# Reshaping a minibinder for a bacterial transporter

The starting design is a 92-residue minibinder that rests its second and third helices against a mostly helical patch of a transporter from Gammaproteobacteria.

Target sequence, possibly a single domain: MAGEQRNNPMHGIKLEKIVTDLVDHYGWQILGEKIKINCFRSEPSVKSSLKFLRRTQWARDEVELLYKETFIEQRTSINPWDNLKPQD

Starting binder: NDEIGALGVSRREIRQIARAILRLARSYGLASIASSAQRVLEDLDEADDADLVRILSDTSIALLERVEERGRISAADQRDVDILRRFLRRLQ

Backbone model:
């Protein structure tokens, strides 16, 4: 099957690279504020984070979304308050 | 009664918490959270209990935050919310 969901911008990007790049960009403290999971706050490491994220779909979804917003989708919004949380 | 596991949480309680998360997440249409709870139930006999408890703890916090944002909780869902809050308080 040629390219499951050809429009997936995360295709081929390993979870380890995603976590490493986010940590290099934000640091553990800010990363843990953006995504509230214990592995980013207590005993933070790439290895322990990967162990948790591989088992926890919702957390992986949030990490992948943050990566996409940070490195793949250009920051086209100039209003930092836009769409911080769904209201409906 | 049940064997006490990691952080004082028995295997039976791990199952109970995962099922509460699953019911509540499905009620609120939170498929990714529901999937994580189902994964815990599938891994009960093979994964380390401490790892499962950490997953349940973080997942409970994420779920409750989303439920409280909605502001509407049925009586049946309130029972599951109380189960999760009691679980989280024991881990503090």
């Amino acid at each position: 099957m040629a390219g499951e969901q050809r429009n997936n911008p995360m295709h081929g990007i390993k979870l380890e690279k995603i976590v490493t790049d986010l940590v290099d960009h934000y640091g553990w403290q800010i990363l843990g504020e953006k995504i509230k999971i214990n592995c980013f706050r207590s005993e933070p490491s790439v290895k322990s984070s990967l162990k948790f994220l591989r088992r926890t779909q919702w957390a992986r979804d949030e990490v992948e979304l943050l990566y996409k917003e940070t490195f793949i989708e250009q920051r086209t919004s100039i209003n930092p308050w836009d769409n911080l949380k769904p209201q409906d | 009664n049940d064997e006490i596991g990691a952080l004082g949480v028995s295997r039976r309680e791990i199952r109970q918490i995962a099922r509460a998360i699953l019911r509540l997440a499905r009620s609120y249409g939170l498929a990714s959270i529901a999937s994580s709870a189902q994964r815990v139930l599938e891994d009960l006999d093979e994964a380390d209990d401490a790892d499962l408890v950490r997953i349940l703890s973080d997942t409970s916090i994420a779920l409750l935050e989303r439920v409280e944002e909605r502001g509407r909780i049925s009586a049946a869902d309130q029972r599951d919310v109380d189960i999760l809050r009691r679980f989280l308080r024991r881990l503090q």

Binder residues S32, I33, D58, T59 and A62 gather around the target's W58, while binder I55 lies against target F52 and R55. Salt bridges join binder D51, R66 and E69 to target K51, E62 and K85, respectively. All structures and outcomes here come from computation, not measurement.

Each round changes the working design, the best binder so far, which stays in place unless a variant surpasses it.

## Round 1

The first change is D to W at position 51, in helix 3, where the aspartate pairs with target K51. Once it is made, the binder is predicted to grip more loosely than the working design. No reliable pose emerges; losing the charge pair is a plausible cause.

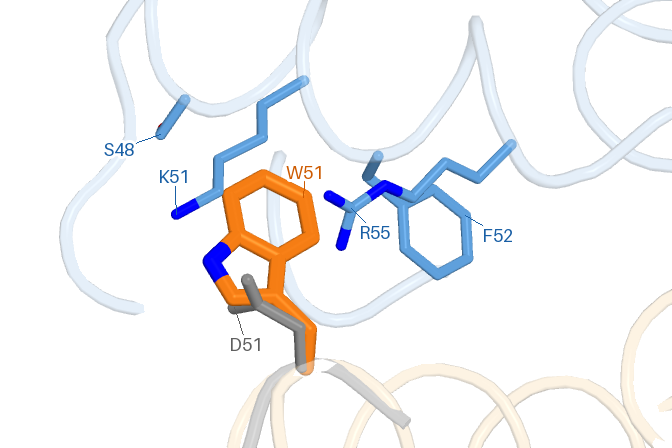
D to W at 51, overlaid on the earlier pose near target K51 and R55, with the old side chain gray, the new orange and target residues blue. These views use one predicted model apiece and draw its polar contacts as dashes; some don't hold up in repeat predictions, and the text doesn't count them.

## Round 2

Next comes D to Y at position 58, also in helix 3. The aspartate touches target I37, N38, F52 and W58 and hydrogen-bonds to the N38 backbone. Next to the working design, this variant is predicted to bind worse. Its placement is uncertain, but tyrosine probably cannot reproduce that short-reach hydrogen bond.

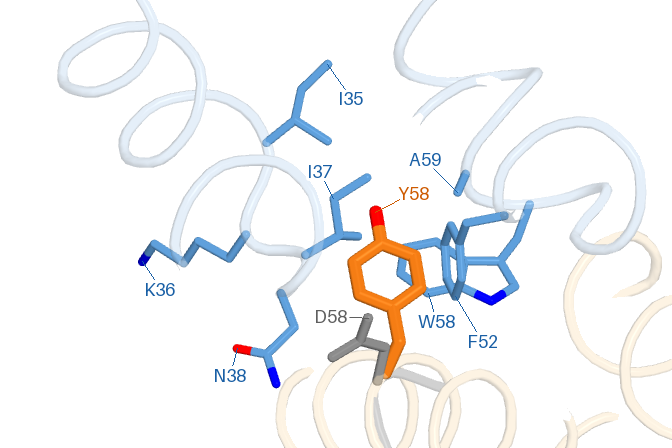
D to Y at 58, overlaid on the earlier pose near target N38, F52 and W58.

## Round 3

D to V at position 58 puts a small, branched hydrocarbon in the same niche. The prediction suggests weaker binding than the working design's, with no dependable pose. Valine is close to aspartate in size, so polarity may matter here.

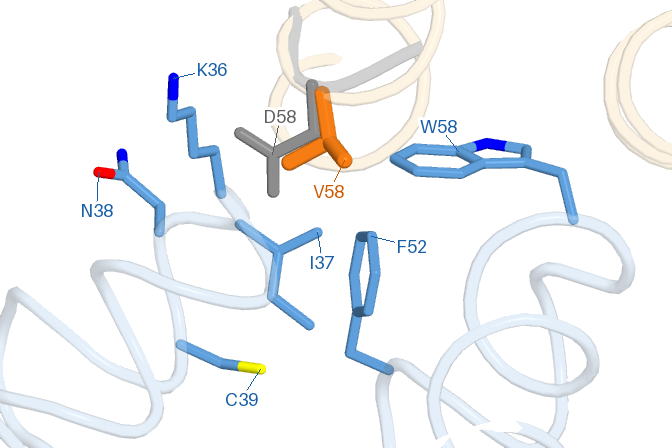
D to V at 58, overlaid on the earlier pose near target N38 and F52.

## Round 4

S to G at position 32, in helix 2, replaces a serine that touches target W58 and hydrogen-bonds to its backbone and to target D61. With this change, the modelled grip loosens, and the pose is unresolved. Glycine lacks the hydroxyl and may also destabilize the helix.

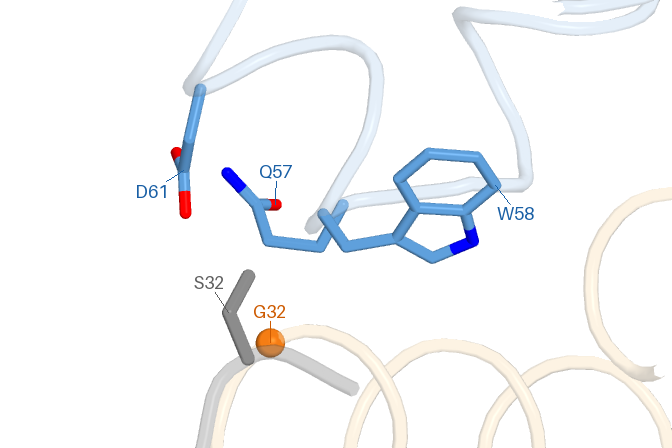
S to G at 32, beside target Q57, W58 and D61.

## Round 5

D to L at position 58 exchanges the aspartate bonded to target N38 for a nonpolar residue of similar shape. Compared with the working design, predicted binding is worse. No trustworthy pose results, which again points to a need for the carboxylate.

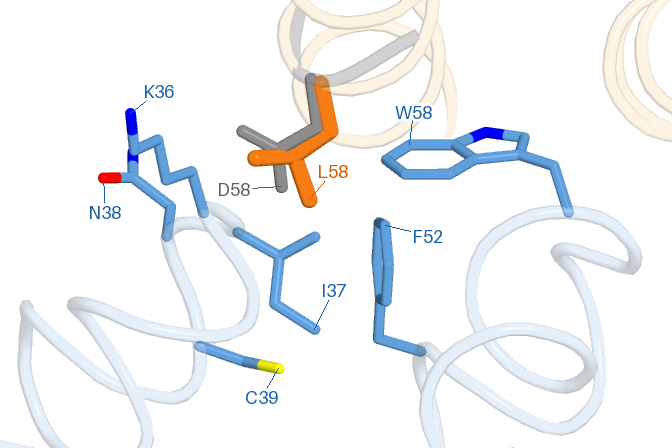
D to L at 58, overlaid on the earlier pose near target I37, N38 and F52.

## Round 6

A to R at position 47 alters a loop residue that only grazes target R55. In the model, this variant seems to bind less strongly than the working design. Its position is uncertain, though repulsion between the arginines could contribute.

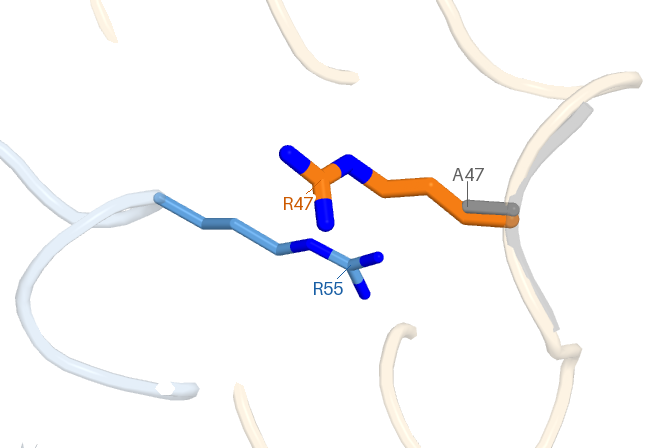
A to R at 47, overlaid on the earlier pose near target R55.

## Round 7

D to P at position 51 and E to G at position 69 replace the partners of target K51 and K85. Once both changes are made, the binder is expected to hold on more loosely. No clear pose forms. Either the lost salt bridges or the poor helix-forming tendencies of proline and glycine could be responsible.

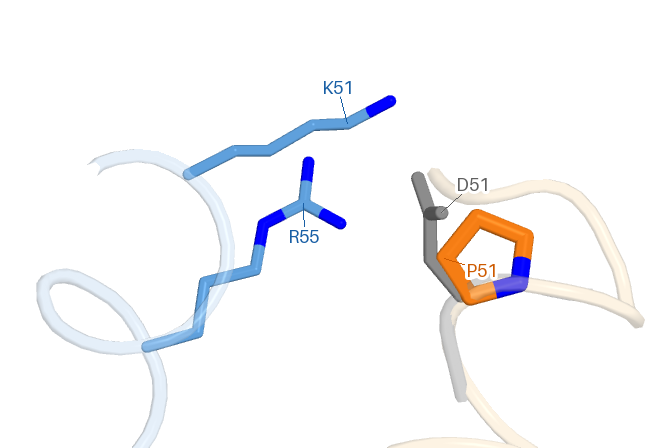
D to P at 51, overlaid on the earlier pose near target K51 and R55.

## Round 8

D to E at position 51 lengthens the partner of target K51, and R to E at position 54 reverses a charge that skims target F52. Next to the working design, the variant is predicted to bind far better, and it becomes the new working design.

Binder E51 lies along target K51 and forms salt bridges with both K51 and R55. Binder E54 hydrogen-bonds to target N38 and rests against N38 and F52. Longer reach and added negative charge probably suit this basic patch, though the two contributions cannot be separated.

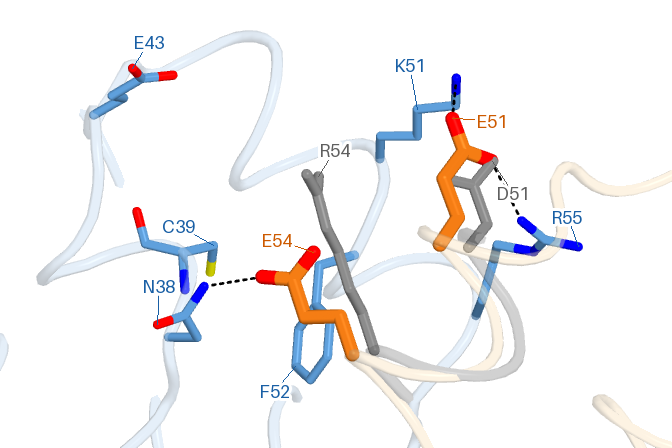
D to E at 51 and R to E at 54, among target N38, K51, F52 and R55.

## Round 9

A to N at position 47, near target R55, accompanies D to G at position 58, the residue bonded to target N38. Computed binding appears far weaker than the working design's, with no reliable pose. Earlier rounds make the missing aspartate the likelier cause.

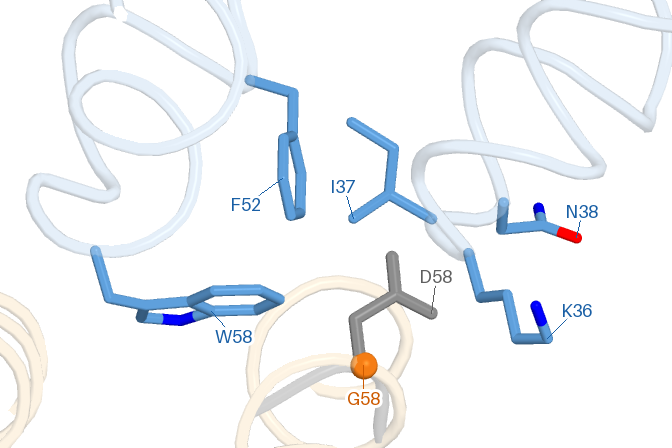
D to G at 58, overlaid on the earlier pose near target N38 and W58.

## Round 10

This round combines S to R at position 35, R to Y at 39, A to D at 47 and T to I at 59. The serine brushes target Q57, the arginine and alanine lie near target R55, and the threonine touches and hydrogen-bonds to target W58. With these changes, the predicted grip is far looser. The pose is uncertain; isoleucine cannot keep the threonine's hydrogen bond, but no single change can be blamed.

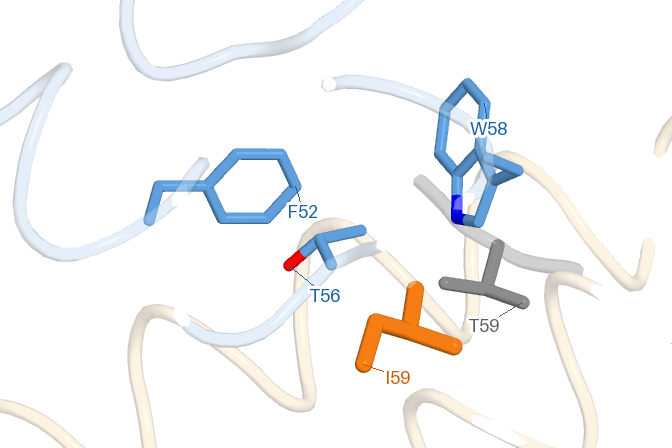
T to I at 59, beside target F52, T56 and W58.

## Round 11

A to F at position 62 enlarges a helix 3 residue touching target W58. Against the working design, predicted binding is better, and the change is kept.

The phenylalanine contacts target W58 and E62. Binder R66 loses its salt bridge to that glutamate, and binder E51 no longer nestles against target K51. Fuller coverage of the tryptophan probably outweighs these losses.

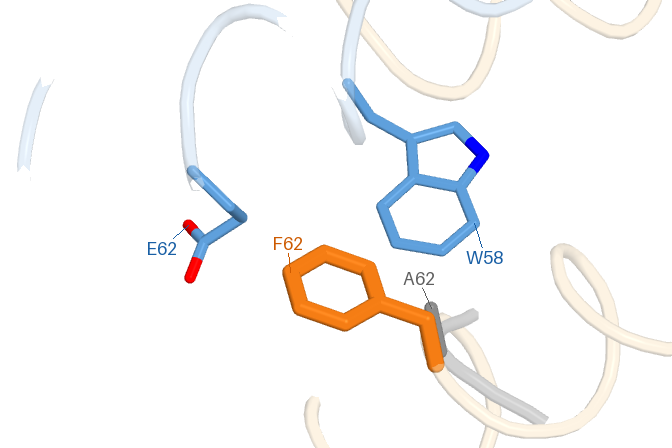
A to F at 62, beside target W58 and E62.

## Round 12

I to N at position 55 replaces the contact with target F52 and R55, while T to Y at position 59 replaces a hydrogen-bond partner of target W58. The model indicates far weaker binding than the working design's.

The asparagine hardly reaches target F52, and the tyrosine touches target T56 and W58 without the hydrogen bond. Binder S36, E51 and E54 lose polar links to target Q57, K51 and N38, respectively, suggesting a wider disturbance of the fit.

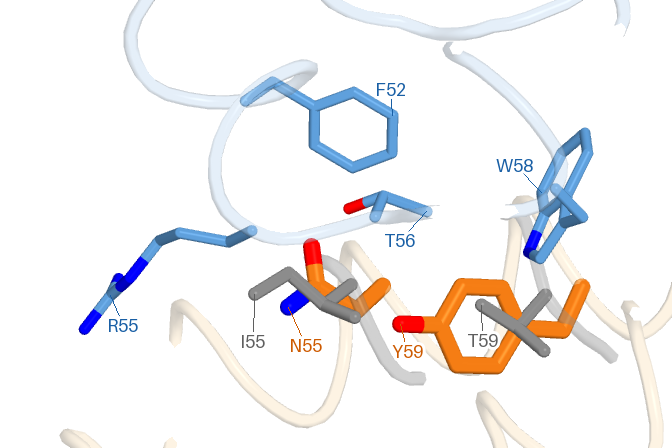
I to N at 55 and T to Y at 59, among target F52, R55, T56 and W58.

## Round 13

S to A at position 35 removes a helix 2 hydroxyl at the fringe of target Q57. Once it is made, the binder is predicted to grip about as tightly as the working design, so serine stays. Alanine settles against target Q57 and binder R39 against target R55, apparently to little effect.

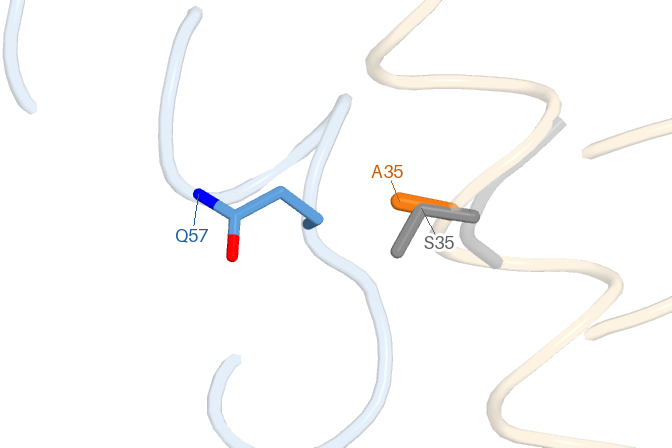
S to A at 35, beside target Q57.

## Round 14

The changes are I to P at position 4, R to Q at 39, A to V at 47 and D to I at 49. Binder R39 sits near the like-charged target R55, which A47 just brushes; the others make no lasting target contact. Next to the working design, this variant is predicted to bind better, and all four changes carry forward.

Binder Q39 now leans on target R55, V47 still only skims it, and P4 and I49 remain uninvolved. Binder S36 gains contact with target T56, and E51 again lies along target K51. Relief of charge repulsion is a plausible explanation, but is not tested alone.

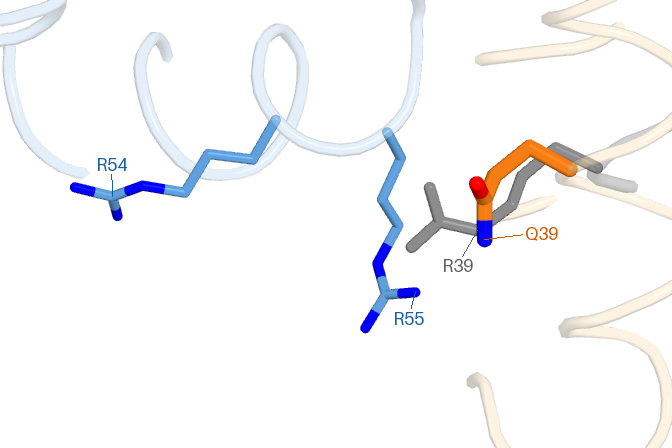
R to Q at 39, beside target R54 and R55.

## Round 15

S to E at position 35, E to A at 51, D to F at 58 and F to L at 62 come together. The old residues engage target Q57, the K51 and R55 pair, the N38 backbone, and W58 and E62, respectively. Predicted binding is far weaker than the working design's. No credible pose remains, perhaps because several anchors disappear at once.

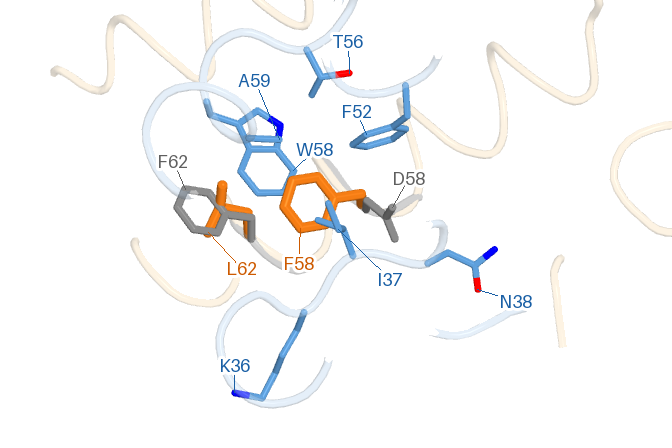
D to F at 58 and F to L at 62, overlaid on the earlier pose near target N38, F52 and W58.

## Round 16

E to W at position 51 replaces the glutamate bridging target K51 and R55. With this change, the modelled grip is far looser. Tryptophan still touches target K51, but both salt bridges vanish, as does binder Q39's contact with target R55. As in round 1, bulk seems a poor substitute for charge.

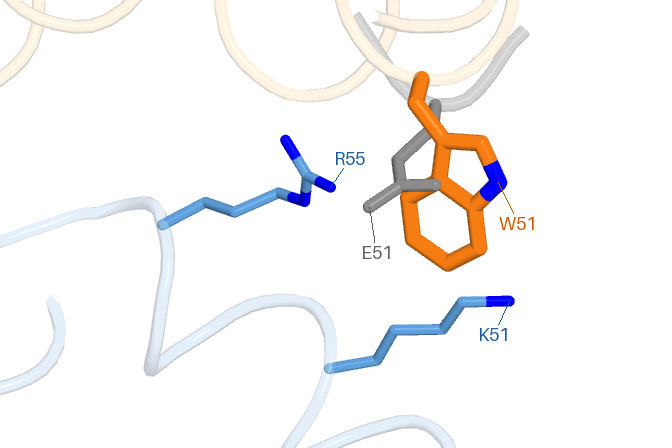
E to W at 51, beside target K51 and R55.

## Round 17

This round makes Q to N at position 39, D to P at 43, E to D at 54 and D to Y at 58. Binder Q39 touches target R55 and D43 forms a salt bridge with it, while E54 and D58 hydrogen-bond to target N38. Relative to the working design, predicted binding is far worse.

Binder N39 scarcely reaches target R55, P43 loses contact, and D54 retains only target F52. Binder Y58 touches target K36, I37, N38 and W58, while S32 parts from target Q57. The lost salt bridge and hydrogen bonds to target N38 probably all contribute.

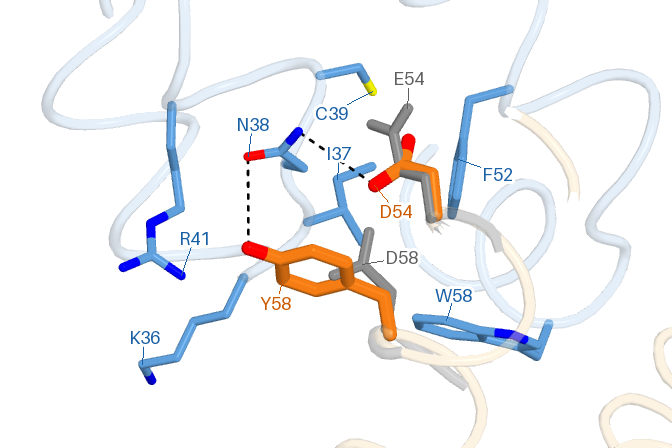
E to D at 54 and D to Y at 58, among target K36, N38, F52 and W58.

## What this target wants

The best design, from round 14, has a confidently modelled interface and is predicted to bind far better than the start.

Final binder: NDEPGALGVSRREIRQIARAILRLARSYGLASIASSAQQVLEDLDEVDIAELVEILSDTSIFLLERVEERGRISAADQRDVDILRRFLRRLQ

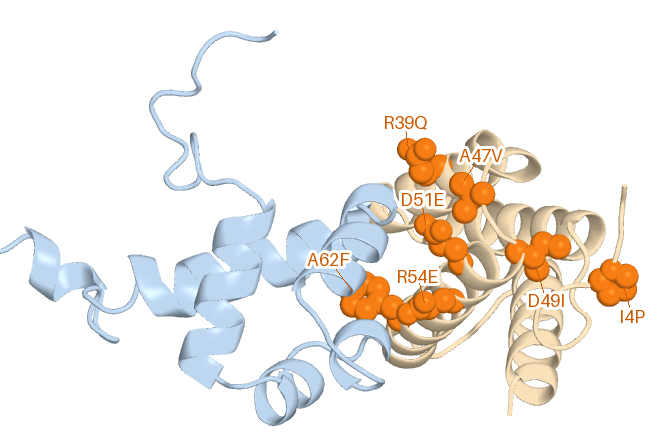
The final complex, with the target pale blue, the binder pale orange and side chains that differ from the start as orange spheres.

Around target W58, the predictions favor phenylalanine at binder position 62 and the retention of S32, I33, S36 and T59. Near target N38 and F52, they favor aspartate at binder 58, which no tested substitute matches, with glutamate at 54 and isoleucine at 55. For target K51 and R55, they favor glutamate at binder 51, supported by aspartate at 43 and neutral glutamine at 39. The preferences at 39, 43, 54, 55 and 59 rest on combined changes and are less certain.

The predictions argue against glycine at binder 32, positive charge beside target R55, and trading the carboxylates at binder 51 or 58 for hydrophobic side chains.